# Side-chain requirements of a minibinder for an HNH endonuclease

The target is an HNH endonuclease from Enterobacterales.

Target sequence: MSKMFYPILARRKEYETKKSGGYYKYSYYRAVIEEDCKQRCVYCDLLLREHAFEGMHLDHFRPQSLFNELTNDPCNLVLSCPKCNALKTNHWPCARVTIDSPSHDNNIGFIDPFAEKMRDYLTVDKDGVIRSAKKPADYIIELLKLNRASRILLRKRRLQISTALNMKELLDKQIDALFNDLAKDDCNKAQILKKYQKLKRVNTILTEIICQI

Starting binder sequence: DDDDDEIDELILEIFIKLILLLIEIIADNDKKGKKILETFISLFPPADILGDEVIDKKEKDKLNKGIDDGDEKKASKIINKIYKRFKKKKKK

In silico complex, binder last:
């Protein structure tokens, strides 16, 4: 249940650089950042495939206006849905002393999803509502409007699909058991075939429903 | 025969949980979920797979009316009644 939301993220060991040194323009890294973010908005957990026509933005986690040195640094890039990107803008409530200054302090700010585990701060309940487990999560939930109705519905839908996938797993185990019974010398092949035909039809219907949810 | 009863119970349990899941989607006013459930109820695969004794015509009509009226509680009550009846049934 919780495993499907806010997966643990890790950056690749290094990002490609120019022959002359330094990074390419940040847009060069879109594909590798999408992969490192596991195809989702790091803030609201929206999957790229959950909104077929809505794209994702490369977001400067430390905003360009305050951290212009990091503009092309792929270690400062995350994947964000358009809404979270627009609501975050250049908000940065923490003081900047150095490039590595904390991203959250005094119970406000942002959680770097590659430096920390988002799951330590944010949980998704059975109704698809994001709950604060640890500050500054309530700041982020409110600022980025993470519980807007469309996102709650999509998260609830993902939970519902997971329930159906668990049913499919149980069904697949029964089918495997029939295969093992077929290997027995004294098996009733006609009865095994009838059972298999029932389970196969259930599996087809379950798969079709999962695809339509 | 004992193995057949367990498989039939699993199949019905899966379909009951699927119907309840789709009813929940309708309660969220999801247009897509309503269309999926209407198709599922029209075909009613548990009867097609397990035999037509799983639901009677009166129950199917009440379920369809509950779905049409958006009455999640009525539809869920009917589905749970069907489940309880099937679990009590003994095969000979």
């Amino acid at each position: 249940m919780s495993k499907m939301f806010y997966p643990i993220l890790a950056r690749r060991k290094e990002y490609e650089t120019k022959k002359s040194g330094g990074y390419y323009k940040y847009s060069y890294y879109r594909a590798v950042i999408e992969e490192d973010c596991k195809q989702r908005c790091v803030y609201c957990d929206l999957l790229l495939r959950e909104h077929a026509f809505e794209g994702m933005h490369l977001d400067h986690f430390r905003p360009q206006s305050l951290f212009n040195e990091l503009t092309n640094d792929p270690c400062n890039l995350v994947l964000s849905c358009p809404k979270c990107n627009a609501l975050k803008t250049n908000h940065w409530p923490c003081a900047r002393v150095t490039i590595d200054s904390p991203s959250h302090d005094n119970n406000i700010g942002f959680i770097d999803p590659f430096a920390e585990k988002m799951r330590d701060y944010l949980t998704v309940d059975k109704d698809g509502v994001i709950r604060s487990a640890k500050k500054p999560a309530d700041y982020i939930i409110e600022l980025l409007k993470l519980n807007r109705a469309s996102r709650i519905l999509l998260r609830k839908r993902r939970l519902q699909i997971s329930t159906a996938l668990n049913m499919k797993e149980l069904l697949d185990k029964q089918i495997d058991a029939l295969f093992n019974d077929l290997a027995k010398d004294d098996c009733n092949k006609a009865q095994i075939l009838k059972k298999y035909q029932k389970l196969k039809r259930v599996n087809t219907i379950l798969t079709e429903i999962i695809c339509q949810i | 025969d004992d193995d057949d009863d367990e498989i039939d119970e699993l199949i019905l349990e899966i379909f009951i949980k699927l119907i309840l899941l789709l009813i929940e989607i309708i309660a969220d006013n999801d247009k897509k979920g309503k269309k999926i459930l209407e198709t599922f109820i029209s075909l009613f695969p548990p009867a097609d797979i397990l035999g037509d004794e799983v639901i009677d015509k009166k129950e199917k009509d009440k379920l369809n009316k509950g779905i049409d009226d958006g009455d999640e509680k009525k539809a869920s009550k009917i589905i749970n009644k069907i489940y309880k009846r099937f679990k009590k049934k003994k095969k000979k």

All structures and outcomes described here are computed predictions, untested by experiment.

## The interface around target Arg157 and Gln212

Step 1 introduces D30A+K35R+E38K, and this form of the binder is predicted to grip the target more tightly. Binder Arg35 hydrogen-bonds to target Gln212, where lysine had no lasting contact. Binder Ala30 gives up the aspartate's salt bridge with target Arg157, and position 38 has no steady partner before or after. Nearby, binder Lys32 moves its hydrogen bond from the backbone of target Gln212 to that of Ile213, approaching the like-charged Arg157. Arginine's reach may help, but no single mutation can be credited. The variant becomes the incumbent, the design on which further mutations are made.

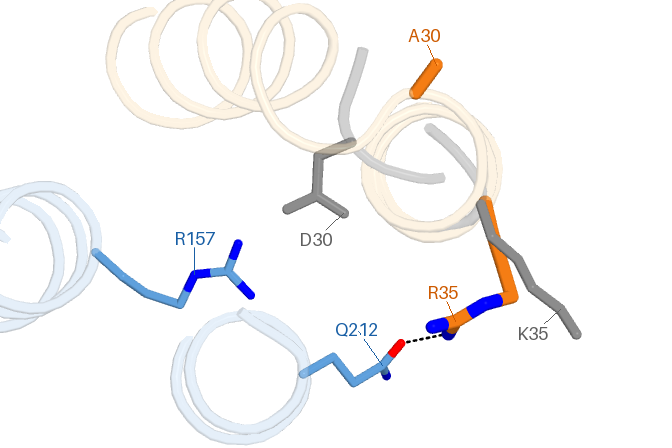
K35R and D30A near target Arg157 and Gln212, with old side chains gray, new ones orange and target residues blue. Dashes in these pictures mark polar contacts in a single prediction; the text follows the consensus of the predictions, so the two can differ.

Step 2 places I25N+D28A on the binder, and modelled affinity decreases relative to the incumbent. Binder Ile25 rests against target Gln160 and Ile213, whereas asparagine turns to hydrogen-bond with target Lys156. Binder Ala28 loses the aspartate's salt bridge to target Lys156, its hydrogen bond to Gln160 and its contact with Leu153. The new bond apparently cannot repay the lost packing and charge pairing.

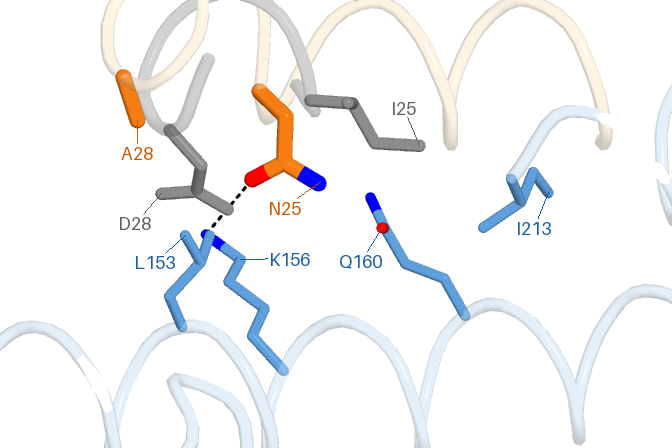
I25N and D28A beside target Leu153, Lys156, Gln160 and Ile213.

## Helix 1 and its neighbours

In step 3, D3E+I7A+K17L greatly reduces predicted target engagement. In the incumbent, binder Asp3 only grazes target Gln191 and Lys195, binder Ile7 lies against target Lys195 and Leu199, and binder Lys17 meets target Met167. The variant cannot be placed reliably, so its contacts are unknown. Alanine may be too small to fill the space at position 7, although the other mutations could contribute.

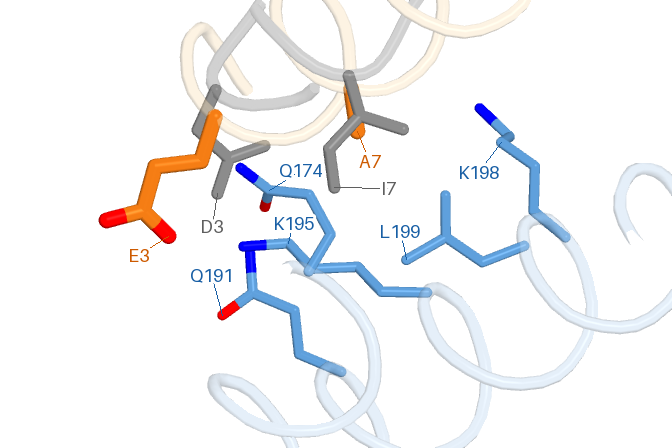
I7A and D3E laid onto the earlier design's pose, near target Gln191, Lys195 and Leu199.

Predicted affinity for the I7V+L21I variant of step 4 stays about the same. Binder Val7 still reaches target Lys195 and Leu199, and binder Ile21 keeps the leucine's contacts with target Gln160 and Thr163. Elsewhere, binder Ile14 gains contact with target Val202, while binder Asp28 and Arg35 lose their hydrogen bonds to the target. Similar aliphatic side chains seem to serve the same purpose here, and the incumbent is retained.

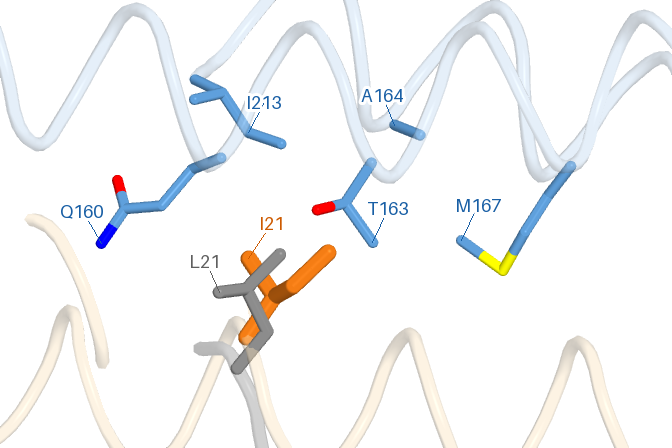
L21I among target Gln160, Thr163, Ala164 and Met167.

The D1S+I7D+K32N form, in step 5, is expected to grip the target far less tightly. Beforehand, binder Asp1 merely brushes target Gln191, while binder Lys32 leans on target Ile213 and bonds to its backbone. No dependable binding mode emerges afterwards. A plausible cost is binder Asp7, which puts a charge where isoleucine covered target Leu199 and the stem of Lys195, but its effect is not isolated.

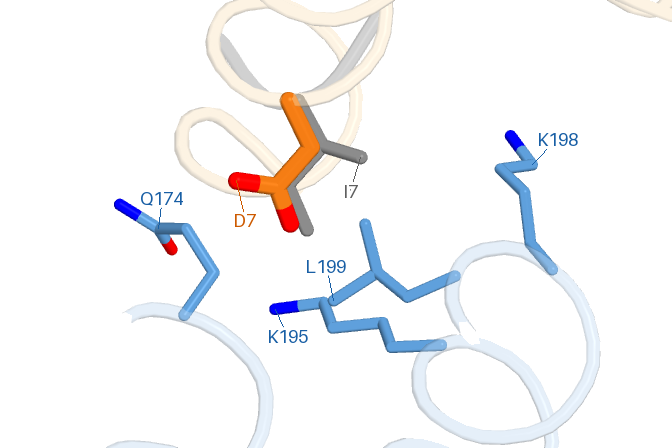
I7D laid onto the earlier design's pose, beside target Lys195, Lys198 and Leu199.

Step 6 makes D8V+L21Q, and computed affinity falls far below that of the incumbent. Valine cannot form the salt bridge that joins binder Asp8 to target Lys198, and glutamine brings a polar amide to where binder Leu21 meets target Gln160 and Thr163. Either change could matter, and the variant's placement is too uncertain to distinguish them.

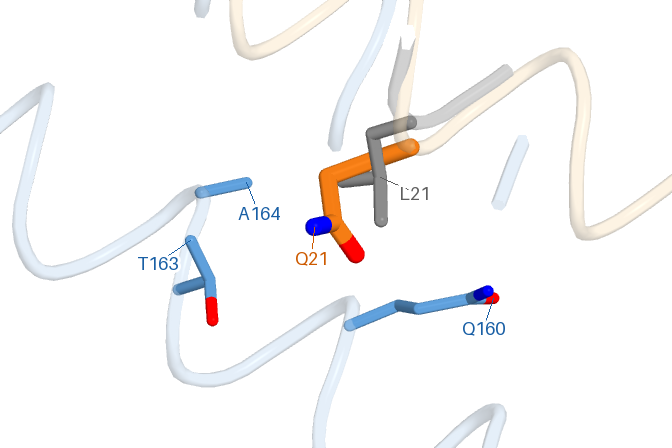
L21Q next to target Gln160, Thr163 and Ala164.

In step 7, the effect of L10N+R35Y is a large reduction in modelled engagement. In the incumbent, binder Leu10 sits against target Leu170 and Gln174, and binder Arg35 bonds to target Gln212. The variant has no trustworthy pose. Asparagine is probably a poor partner for a leucine surface, and tyrosine may not reproduce the arginine's bond.

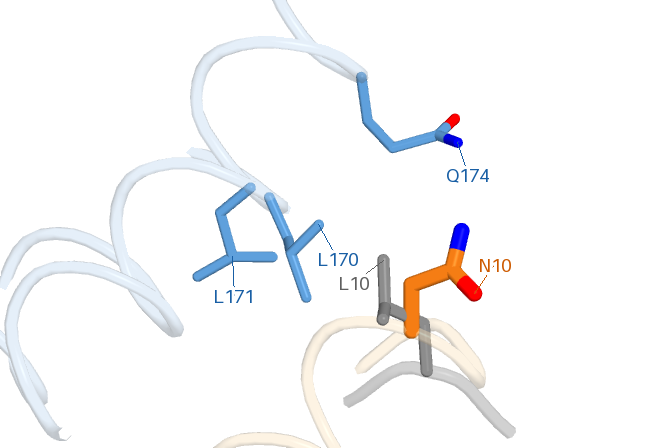
L10N laid onto the earlier design's pose, near target Leu170, Leu171 and Gln174.

## Helix 2 and the adjoining loop

Predicted affinity for the I41R+P45E variant of step 8 goes up. Neither binder position 41, in helix 2, nor position 45, in the following loop, holds a steady contact with the target before or after, so the contacts do not explain the gain. Charged side chains may simply suit these sites better. Both mutations pass into the new incumbent.

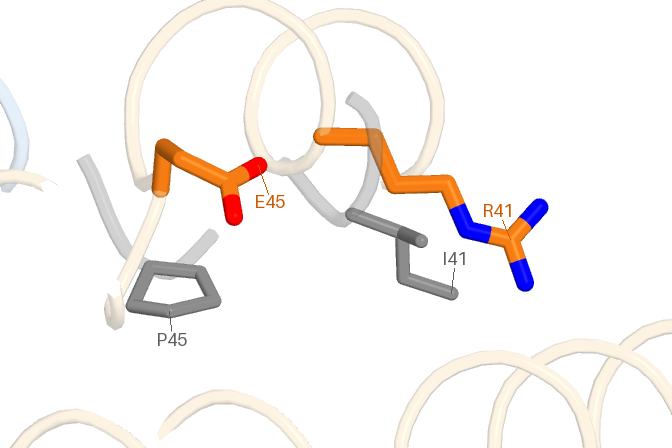
P45E and I41R, with no target residue close enough to be drawn.

## The central helical face and its margins

The L10W+L21Q form, in step 9, is predicted to hold the target less tightly. Binder Leu10 contacts target Leu170 and Leu171, whereas tryptophan lies against target Gln174, Leu178, Lys195 and Leu199. Binder residue 21 moves from target Gln160 to Met167. The pose shifts and, despite some new packing, the salt bridges from binder Asp3 and Asp8 to target Lys195 and Lys198 disappear. The bulky indole may push the helix out of register, though L21Q also appears in the unfavorable step 6.

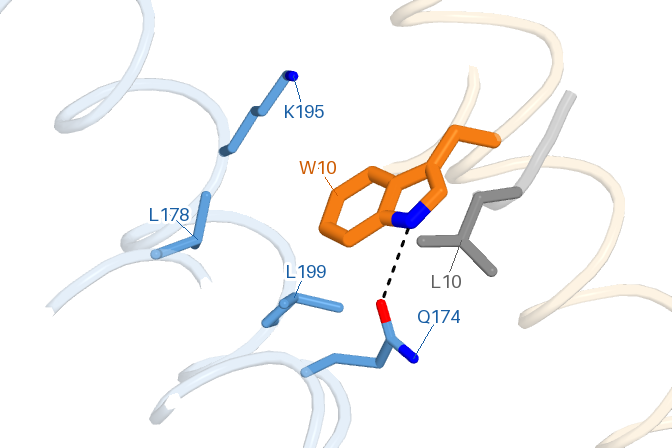
L10W with the old binder laid onto the new pose, near target Gln174, Leu178, Lys195 and Leu199.

Step 10 puts I14Y+E24D+I25T on the binder, and expected affinity decreases sharply. Binder Ile14 normally nestles among target Met167, Leu171, Val202 and Leu206, a nonpolar site where tyrosine's size and hydroxyl probably fit poorly. Shortening binder Glu24 may strain its salt bridge with target Lys156, and binder Thr25 offers less hydrocarbon to target Gln160 and Ile213. These remain inferences, because the variant finds no convincing placement.

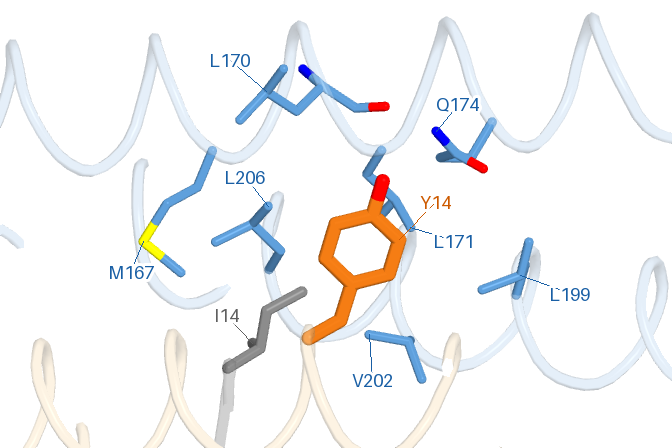
I14Y surrounded by target Met167, Leu171, Val202 and Leu206.

In step 11, I25Q+L43V+F44Y leaves computed engagement greatly reduced. Binder Gln25 keeps contact with target Ile213 and hydrogen-bonds to Gln160. However, binder Val43 loses the leucine's hold on target Ile205 and Glu208, and binder Tyr44 loses the phenylalanine's contact with target Ile205. The salt bridge from binder Glu24 to target Lys156 also goes. Uncovering target Ile205 is a likely contributor, although the mutations are not separated.

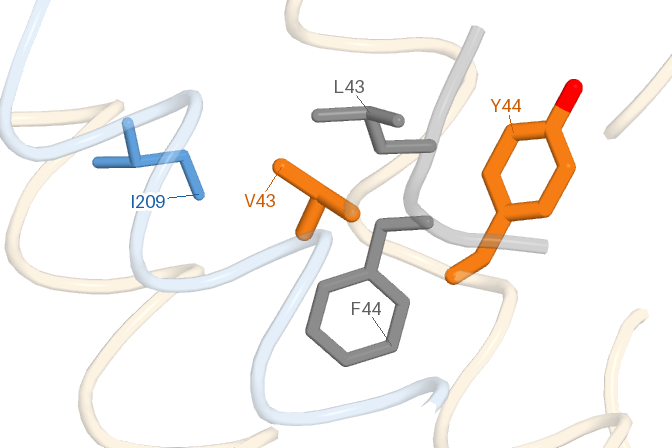
L43V and F44Y near target Ile209, with the old binder laid onto the new pose.

Predicted affinity for the L18V variant of step 12 goes down. Binder Leu18 spans target Met167 and Leu206, whereas valine contacts target Val202, Ile205 and Leu206 in a shifted pose. Binder Ile7 leaves target Leu199, and binder Asp3 and Asp8 again lose their salt bridges. This mutation stands alone, so the loss belongs to position 18. The shorter side chain probably cannot reach across to Met167, and the helix resettles at the expense of distant contacts.

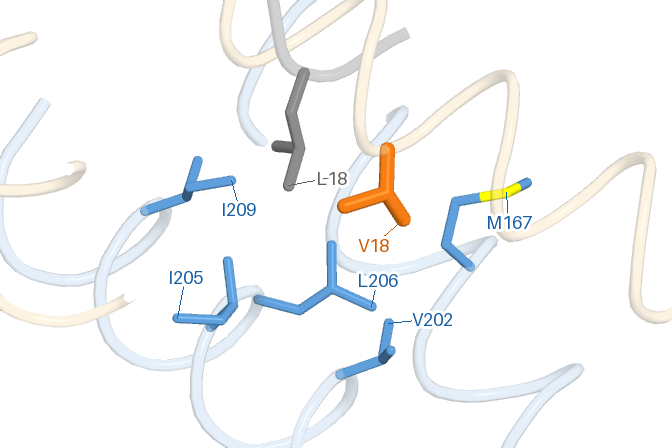
L18V among target Met167, Val202, Ile205, Leu206 and Ile209.

## The flank and amino-terminal end of helix 1

Step 13 gives the E13L form, which is modelled as gripping the target more tightly. Neither glutamate nor leucine at binder position 13 touches the target consistently, so no direct contact accounts for the result. Leucine might stabilize helix 1 or relieve repulsion within its acidic opening stretch. E13L joins the incumbent.

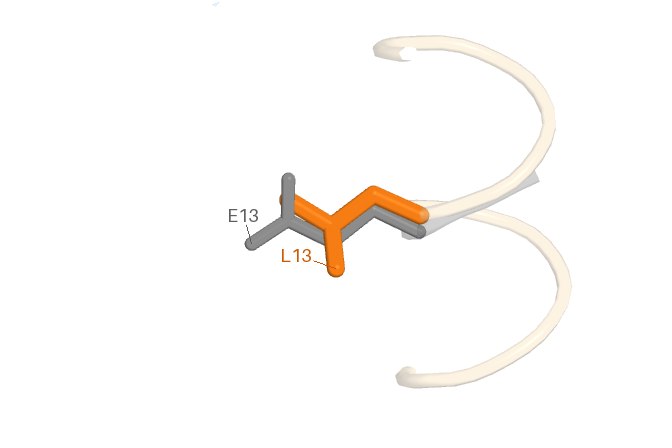
E13L, with no target residue near enough to be shown.

Step 14 adds I7V+L21I+N80L, and predicted affinity decreases relative to the incumbent. Binder Val7 exchanges target Leu178 for Gln174, binder Ile21 adds target Thr163 to its contact with Gln160, and binder position 80, in helix 5, has no stable target partner in either form. Binder Glu24 loses its salt bridge with target Lys156, and binder Leu18 parts from target Met167. Because I7V+L21I is neutral in step 4, either N80L or the changed background may be responsible.

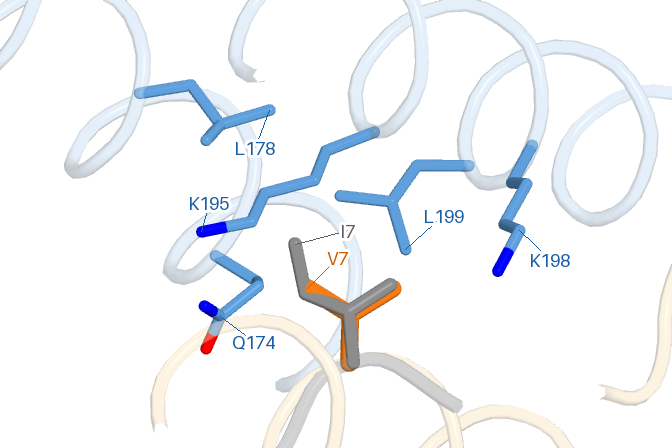
I7V near target Gln174, Leu178, Lys195, Lys198 and Leu199.

In step 15, I7V alone leaves predicted engagement comparable to that of the incumbent. Binder Val7 again trades target Leu178 for Gln174 while keeping Lys195 and Leu199, apparently preserving enough nonpolar contact. The loss in step 14 therefore probably involves L21I, N80L or the combination of mutations. The incumbent keeps Ile7.

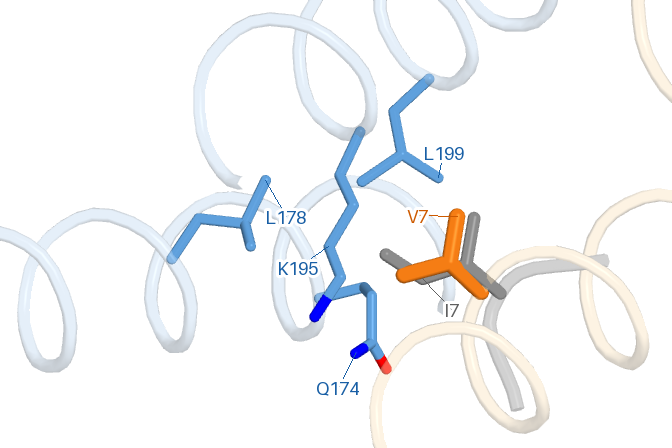
I7V beside target Gln174, Leu178, Lys195 and Leu199.

## The interface as a whole

The best design carries E13L+D30A+K35R+E38K+I41R+P45E, accumulated in steps 1, 8 and 13. It is predicted to bind far better than the starting design, and its interface is modelled with confidence.

Final binder sequence: DDDDDEIDELILLIFIKLILLLIEIIADNAKKGKRILKTFRSLFEPADILGDEVIDKKEKDKLNKGIDDGDEKKASKIINKIYKRFKKKKKK

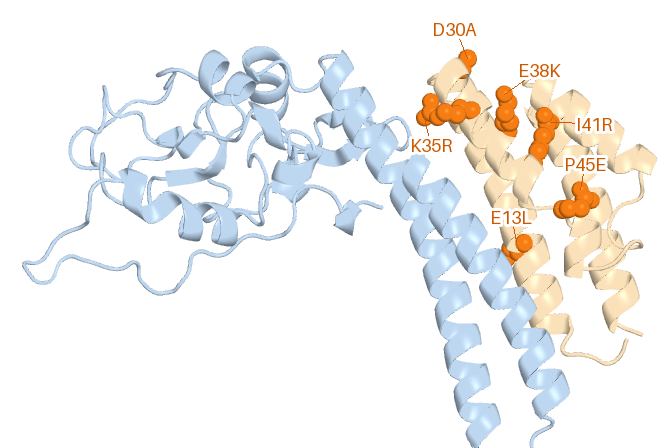
The final complex, with the target pale blue, the binder pale orange and side chains that differ from the start as orange spheres.

The predictions favor a binder that lays an aliphatic stripe along the target's helices, formed by Ile7, Leu10, Ile11, Ile14, Leu18, Leu21 and Ile25. At its centre, binder Ile14 and Leu18 cover target Met167, Leu171, Val202, Leu206 and Ile209. Single mutations indicate that position 18 prefers leucine to valine, whereas position 7 accepts either isoleucine or valine. Alongside the stripe, binder Ile36, Phe40, Leu43 and Phe44 supply nonpolar cover for target Ile205, Ile209 and Ile213.

Around this core, the favored design pairs acids with the target's bases: binder Asp8 with target Lys198, binder Glu24 and Asp28 with target Lys156, and binder Asp48 with target Arg201. Binder Thr39 and Lys32 add hydrogen bonds to target Gln212 and the backbone of Ile213, respectively.

The changes to avoid, judging mostly from combined mutations, are polar, very small or bulky aromatic residues in the stripe, removal of the acids at positions 8 and 28, and loss of cover over target Ile205. The predicted gains come largely from positions with little direct contact, so the predictions favor keeping the core and these salt bridges intact while varying the residues around them.